# Tracing a minibinder's interface with an SCP domain-containing protein

The starting design was a 63-residue minibinder that laid two helices and their connecting loop against an SCP domain-containing protein from Alphaproteobacteria.

Target sequence: MTLTRPALLLLLSLAVPQTAGAVTSQGACTVSEPVVSQMAQMVNAERRTHGLPPLKVDAKLNRAAQAHACDMAAKGYFDHVEPNGSTPKVRVKRAGFRTCLTAENISLDWKSPERAMQALMVSPGHRANILRRGMTSLGIGYVPRQGDAGPWFVQVFAKGC

Starting binder: MSEKLEKLIEELEKSLEKLENFIEQNPGNKSESSFKELRKFLKEIEELFDKIEEEVKKEEKKQ

Here is the predicted structure of the unmutated complex.
Amino acid sequence: MTLTRPALLLLLSLAVPQTAGAVTSQGACTVSEPVVSQMAQMVNAERRTHGLPPLKVDAKLNRAAQAHACDMAAKGYFDHVEPNGSTPKVRVKRAGFRTCLTAENISLDWKSPERAMQALMVSPGHRANILRRGMTSLGIGYVPRQGDAGPWFVQVFAKGC
Amino acid sequence: MSEKLEKLIEELEKSLEKLENFIEQNPGNKSESSFKELRKFLKEIEELFDKIEEEVKKEEKKQ
């Protein structure tokens, strides 16, 4: 897979200056609403650029995404499937969201929300989830850097039914 | 776009492919050594992103 000129232009367009200090909490698994909101806005900006409708940020999906980010940070693994066997679809259903289609992106160790988004958009599988037609709803999970590990991001995409 | 920027983007693409292959061969990154190696890939790619941003800024200043 190669980056074409359109993909390079997308990388350049993501170089918009951001305000510092989006994280408001140092505790493990405490939600950082500014950072979660920032990433949701970046997801919807990419969708708009590609002629897609925005996804509705959903509190249940945010909880599912946050719980998974917390589990990965606490247990030191990087996988869609938790050690207890739970999958993205299971977590979305347990959060009370009726889903007909579920997808998930995860990221680790990127220095900022902007860099995490850049890395996801350059990766074909992650990009396909962000730009997937028919998705209606979005949830974001975030755990800030802890020691020399992190941050973690989780993006949950769902088609509500 | 400069030849230097093109080469950096090609290197980024190759490094991301290597990372994806490593992840496929080490699902979950559950061993300490596998997880540590994953994070080395991520650090190297982060450095490539930094070099690309620096080169883009140099190109913008020439305009």

The binder's second helix supplied most of the interface. Its F35 and L38 sat around target Y77 and F78, while its L42, I45 and F49 gathered around target W110. Binder R39 paired with target D109 and D148, and binder E46, D50 and E53 with target R115. The first helix reached target V122 and S123 through L16 and E20.

Every structure and outcome here came from computation, with nothing measured in a laboratory. Each trial was made from the running best and compared with it.

## Trial 1: F49→Y

F49→Y was predicted to be severely damaging. The binder's phenylalanine had rested against target W110, R115, Q118 and A119. Tyrosine adds only a hydroxyl, which may have been too bulky or too polar for that site. The variant could not be placed reliably on the target, so its contacts were unknown.

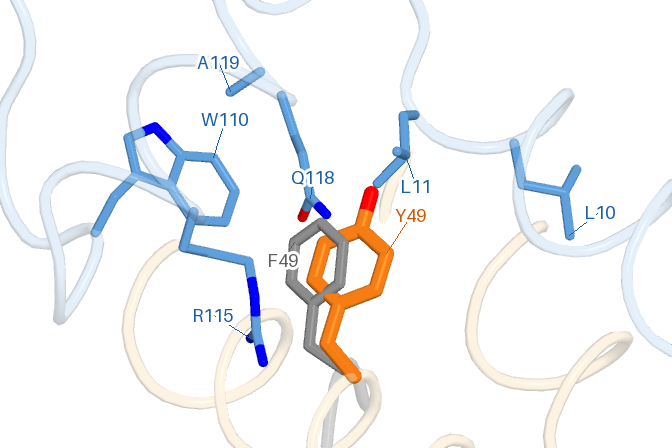
F49→Y near target W110, R115, Q118 and A119, with the old side chain gray, the new one orange and target residues blue. Only one of the repeated predictions is pictured each time, with dashes for its possible hydrogen bonds; the text goes by what most predictions agree on, which may be fewer bonds.

## Trial 2: R39→K

The prediction for R39→K was that it would be damaging. Arginine had formed salt bridges with target D109 and D148 and a hydrogen bond to the D148 backbone. Lysine keeps the charge with fewer hydrogen-bond donors, but no dependable model of the complex emerged to show whether that mattered.

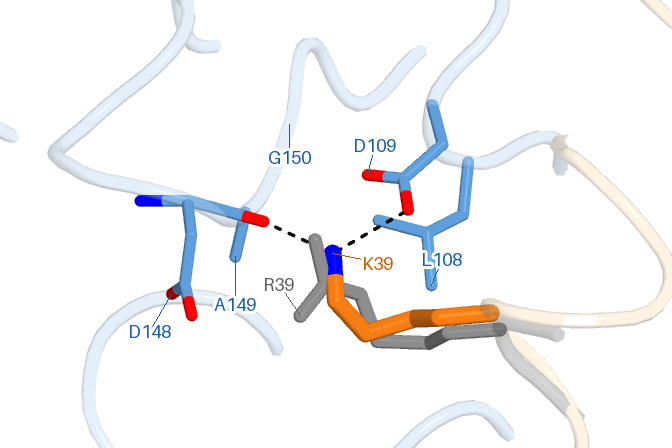
R39→K beside target L108, D109, D148 and A149.

## Trial 3: D50→T

D50→T, in the second helix, was predicted to be damaging. Aspartate had paired with the positive charges of target K111 and R115. Neutral threonine cannot form those salt bridges, a plausible cause of the decline, although the variant's placement was uncertain.

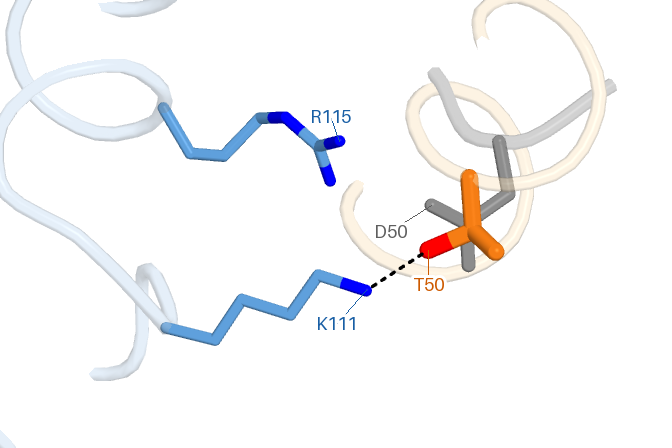
D50→T with target K111 and R115.

## Trial 4: M1→Y + E46→D

Together, M1→Y + E46→D were predicted to be damaging. Binder position 1 had no stable target contact before or after. At position 46, the shorter aspartate kept its links to target W110 and R115 but stopped packing against K111 and R115, and the binder shifted. Neither substitution could be blamed separately.

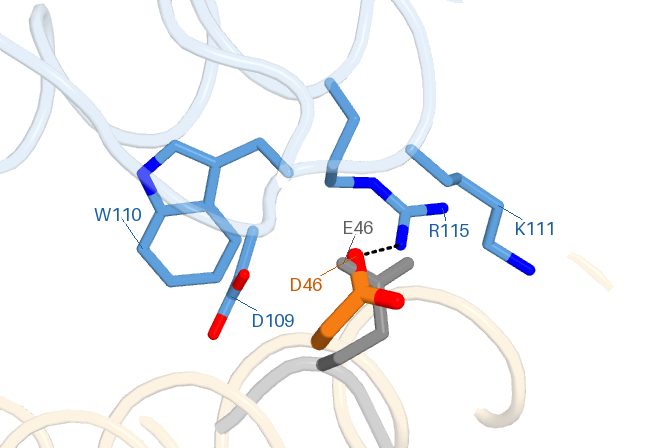
E46→D among target D109, W110, K111 and R115.

## Trial 5: P27→K + R39→K

P27→K + R39→K was predicted to be advantageous and became the running best. Binder K39 kept the salt bridge to target D109 but lost the one to D148. Elsewhere, binder I23 gained contact with target F78, and binder K30 with target Y77 and D79, while binder G28 lost its backbone hydrogen bond to F78.

Since R39→K alone had been damaging, P27→K evidently made the difference. Position 27 only grazed target D79 in either form, so removing the rigid proline may have helped by letting the loop rearrange.

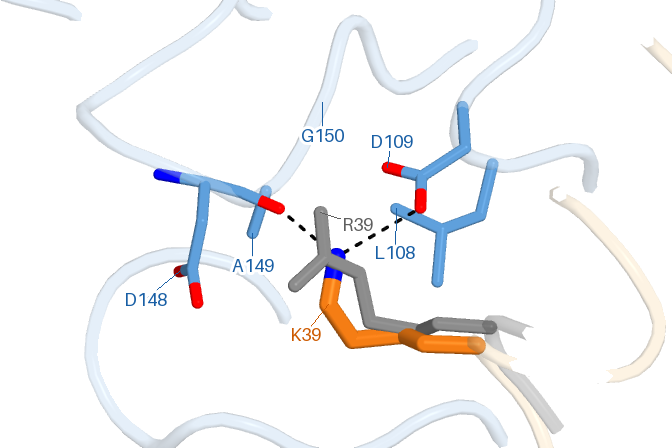
R39→K shown with target L108, D109, D148 and A149.

## Trial 6: E20→D + L42→V + E46→D

Shortening three side chains, E20→D + L42→V + E46→D, was predicted to be advantageous, and all were carried forward. Binder D20 still hydrogen-bonded to target S123. V42 stayed against target D109 and W110 but left L108, which binder L38 now reached. D46 kept its packing and salt bridge and added a backbone hydrogen bond with target R115.

No single substitution could take the credit. E46→D had also been part of a damaging pair, so its own effect remained unclear.

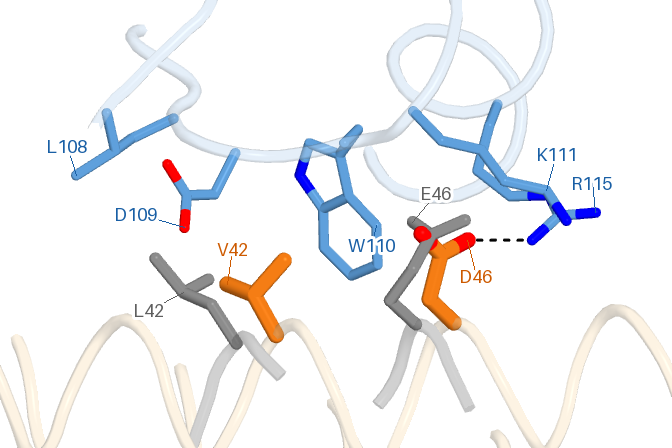
E46→D and L42→V against target L108, D109, W110, K111 and R115.

## Trial 7: L16→T

L16→T, in the first helix, was predicted to be advantageous and joined the running best. Leucine had touched target W110 and V122, whereas threonine lay against V122 and S123. Binder L12 and F49 also gained contact with V122, suggesting that the smaller residue let its neighbours close around this target valine.

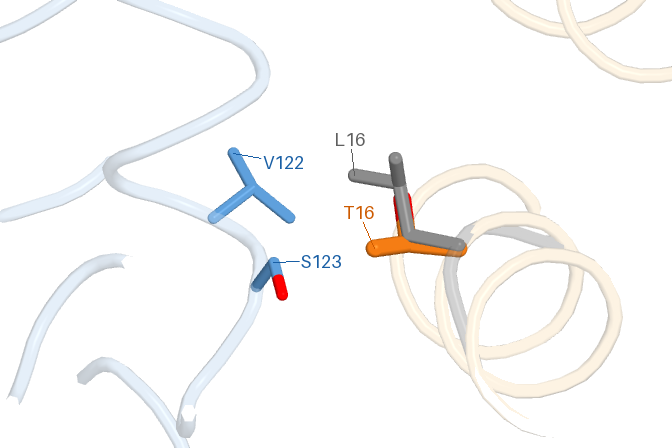
L16→T at target V122 and S123, with the old binder laid onto the new pose.

## Trial 8: F49→D

F49→D was predicted to be highly damaging. The ring had covered target R115, Q118, A119 and V122, and without it no trustworthy arrangement of the complex was found. Although R115 offered a positive charge nearby, a small carboxylate probably could not replace that broad nonpolar surface.

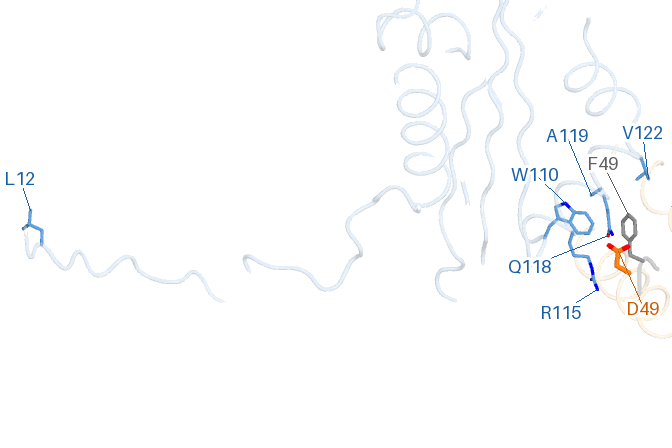
F49→D near target W110, R115, Q118, A119 and V122.

## Trial 9: E6→R + T16→S + E53→N

The combination E6→R + T16→S + E53→N was predicted to be damaging. Binder position 6 made no lasting contact either way. Serine, lacking threonine's methyl group, only brushed target V122 and S123, and asparagine gave up the salt bridge to target R115. Either loss could have contributed.

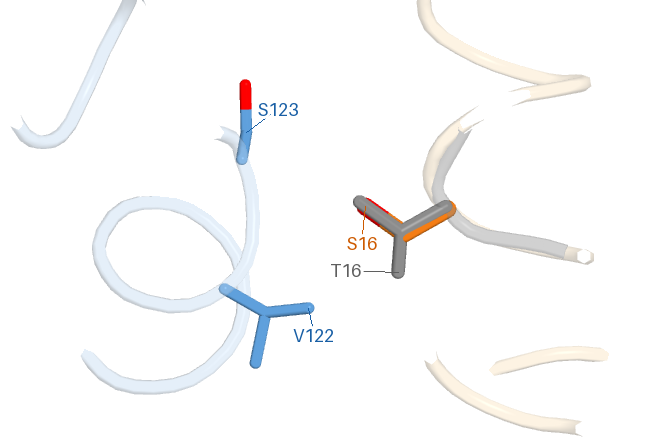
T16→S beside target V122 and S123.

## Trial 10: E6→Q

E6→Q was predicted to be tolerated, leaving the running best unchanged. The binder shifted on the target, but neither glutamate nor glutamine made a consistent contact from this first-helix position, so its negative charge appeared dispensable.

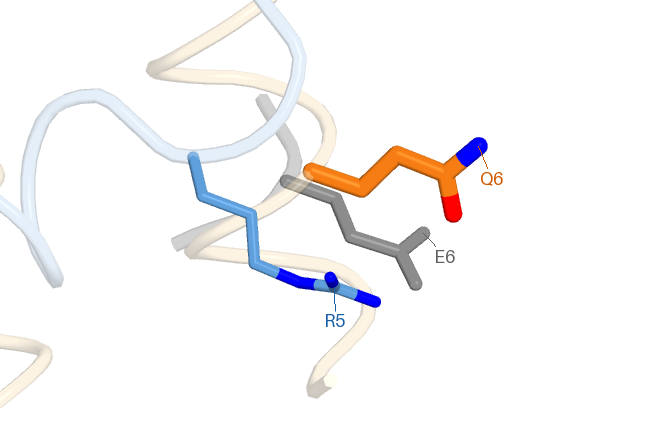
E6→Q shown with target R5.

## Trial 11: K30→L + L38→A

Made together, K30→L + L38→A were predicted to be damaging. The loop lysine had lain against target Y77 and P83 and formed a salt bridge with D79, whereas leucine touched only F78. Alanine at binder position 38 no longer reached F78, and the binder moved. The lost charge pair and the lost helix packing were both plausible causes.

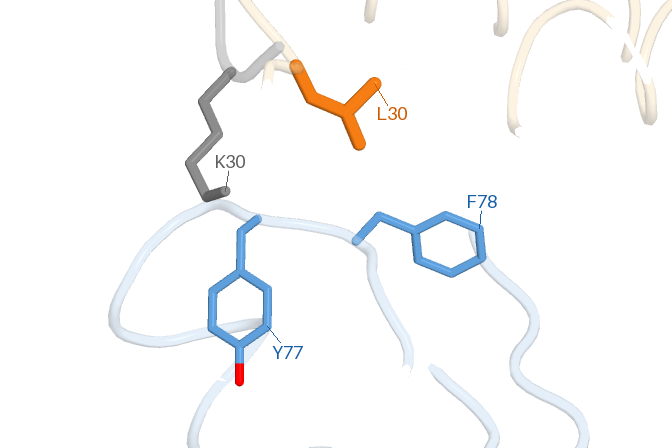
K30→L near target Y77 and F78, with the old binder superimposed on the new pose.

## Trial 12: L38→V

Predicted to be advantageous, L38→V was carried forward. Valine kept the contact with target F78 that alanine had lacked, while the binder shifted and its K30 gained contact with target E82. Valine may have been large enough to reach the ring yet compact enough to let the nearby loop settle better.

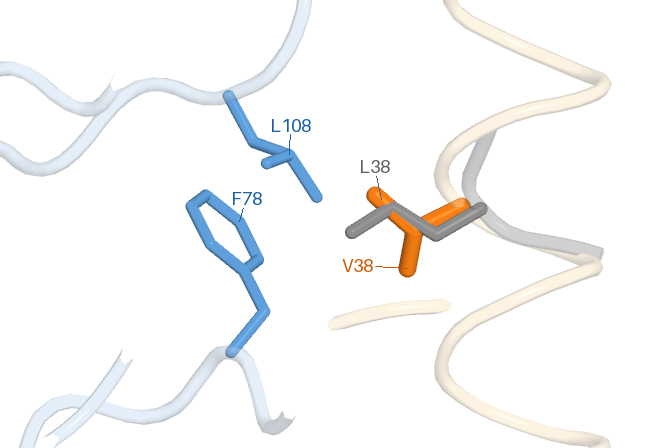
L38→V with target F78 and L108.

## Trial 13: E10→F

E10→F was predicted to be tolerated and was not kept. Neither side chain engaged the target steadily from this first-helix position, which probably explains why exchanging a charge for an aromatic ring mattered so little.

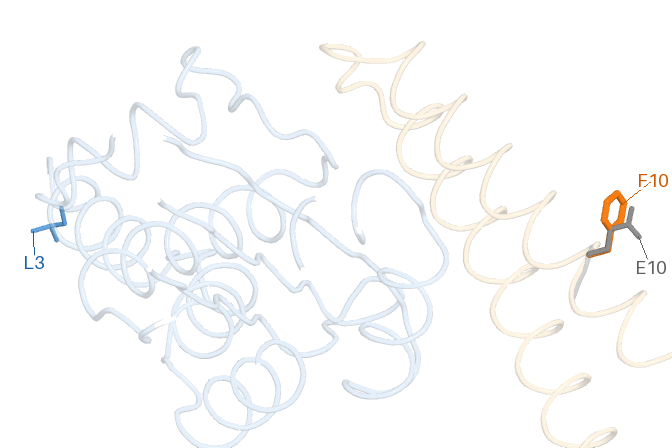
E10→F shown with target L3.

## Trial 14: I9→L

The conservative I9→L was predicted to be tolerated, and the running best stood. By this stage the isoleucine had no persistent target contact. Leucine merely skimmed L8 and L11 near the target's N-terminus, apparently too lightly to matter.

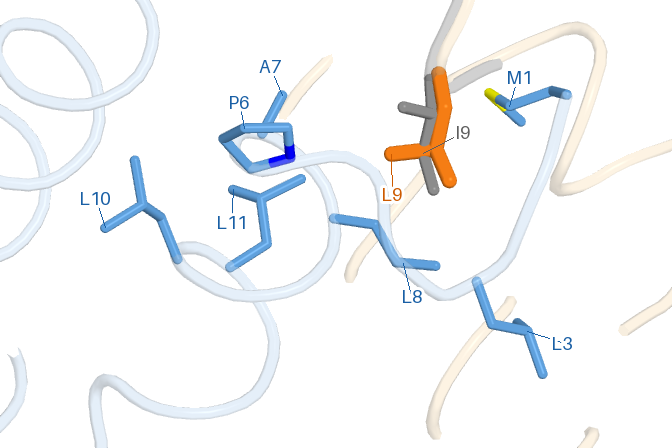
I9→L near target L3, L8, L10 and L11.

## Trial 15: E10→D + K39→W

E10→D + K39→W was predicted to be severely damaging. Binder position 10 remained out of steady contact. Tryptophan touched target D109 but lost lysine's salt bridge to it and the hydrogen bond to the target D148 backbone. Binder K30 and F35 also lost some packing. A bulky, uncharged ring at this acidic site was the likelier cause, though it was not tested alone.

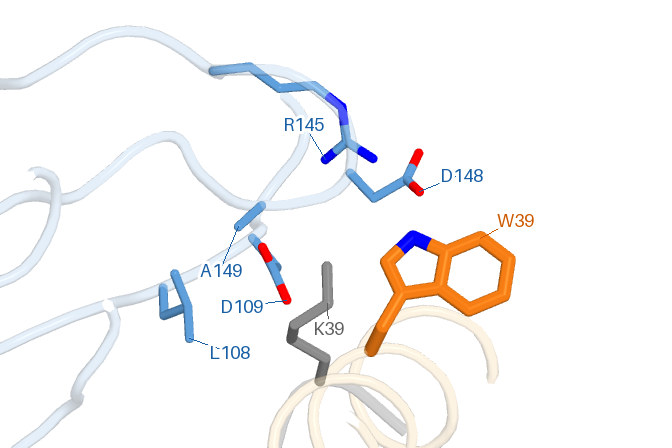
K39→W among target L108, D109, R145, D148 and A149.

## Trial 16: F35→L

F35→L was predicted to be tolerated but was not adopted. Leucine kept contact with target G76, Y77 and L108 while losing F78 and A149, and binder F49 drew away from target W110. A sizeable nonpolar side chain therefore seemed sufficient at position 35, even without a ring.

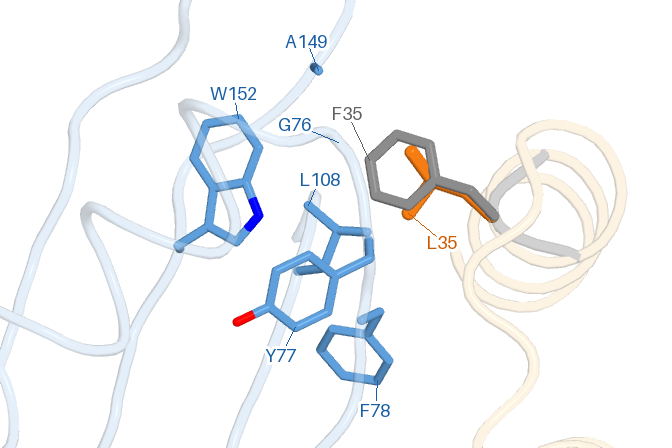
F35→L among target G76, Y77, F78, L108 and A149.

## Trial 17: K39→R + F49→L + D50→T

The set K39→R + F49→L + D50→T was predicted to be strongly damaging. Arginine regained the salt bridge to target D148. However, leucine touched only target R115, abandoning W110, Q118, A119 and V122, and threonine traded the salt bridges with target K111 and R115 for a hydrogen bond to R115. These losses fitted the earlier sensitivity of binder positions 49 and 50, but their shares could not be separated.

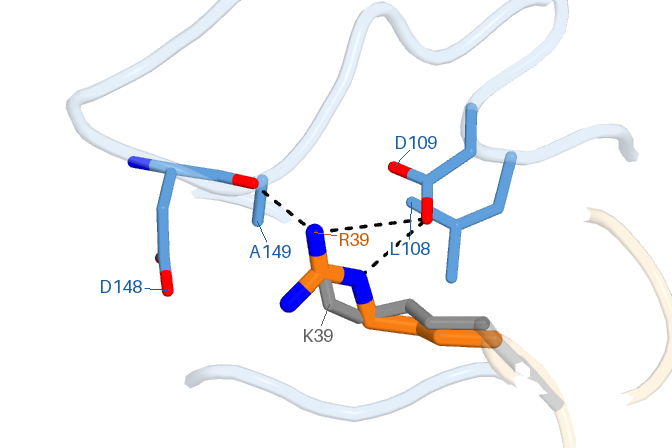
K39→R beside target L108, D109, D148 and A149.

## Trial 18: K39→H + E53→W

K39→H + E53→W was predicted to be damaging. Histidine, shorter and usually neutral, hydrogen-bonded to target D109 but lost the salt bridge and the link to the target D148 backbone. Tryptophan exchanged the salt bridge with target R115 for packing and a hydrogen bond at Q118. The new contacts apparently did not make up for the lost charge pairs.

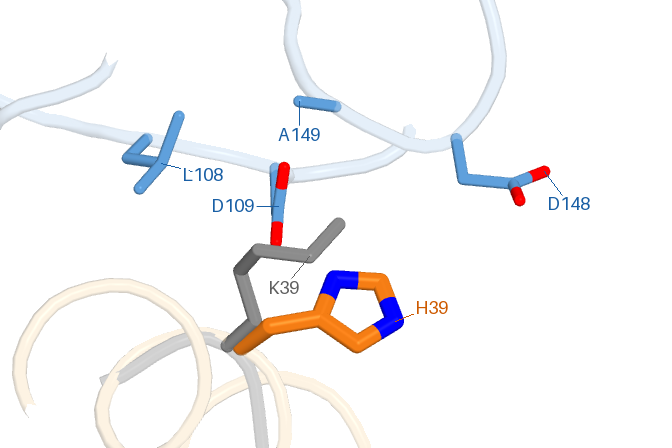
K39→H with target L108, D109, D148 and A149.

## The overall best design

The design from trial 12 was the overall best, with a predicted interface far better than the starting one and a confidently modelled complex. It carried L16→T + E20→D + P27→K + L38→V + R39→K + L42→V + E46→D.

Final binder: MSEKLEKLIEELEKSTEKLDNFIEQNKGNKSESSFKEVKKFVKEIDELFDKIEEEVKKEEKKQ

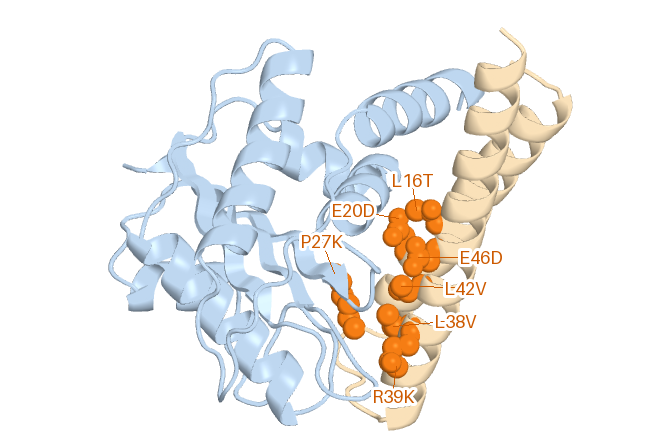
The whole final complex, with the target pale blue, the binder pale orange and side chains that differ from the start as orange spheres.

## What this target wants from a binder

The predictions favored a nonpolar core flanked by complementary charges. Phenylalanine at binder position 49 covered the target patch around W110, A119 and V122, and every variant that replaced it fared far worse. Binder position 35 accepted phenylalanine or leucine against target Y77 and L108. Compact, branched residues were favored at position 16 (threonine, against target V122 and S123) and position 38 (valine, against target F78), while binder V42 and I45 lined target W110.

Around this core, the best models placed acids at binder positions 46, 50 and 53, facing the target's K111 and R115 patch, and at position 20, facing target S123. They put lysines at binder positions 30 and 39, opposite target D79 and D109 respectively, although lysine 39 was favored only once P27→K accompanied it.

The predictions argued against replacing binder F49 or neutralizing D50. Less directly, through combined substitutions, they discouraged removing the charges at positions 30, 39 and 53, or trimming positions 16 and 38 down to serine and alanine. The single substitutions tried at binder positions 6, 9 and 10 offered no predicted gain.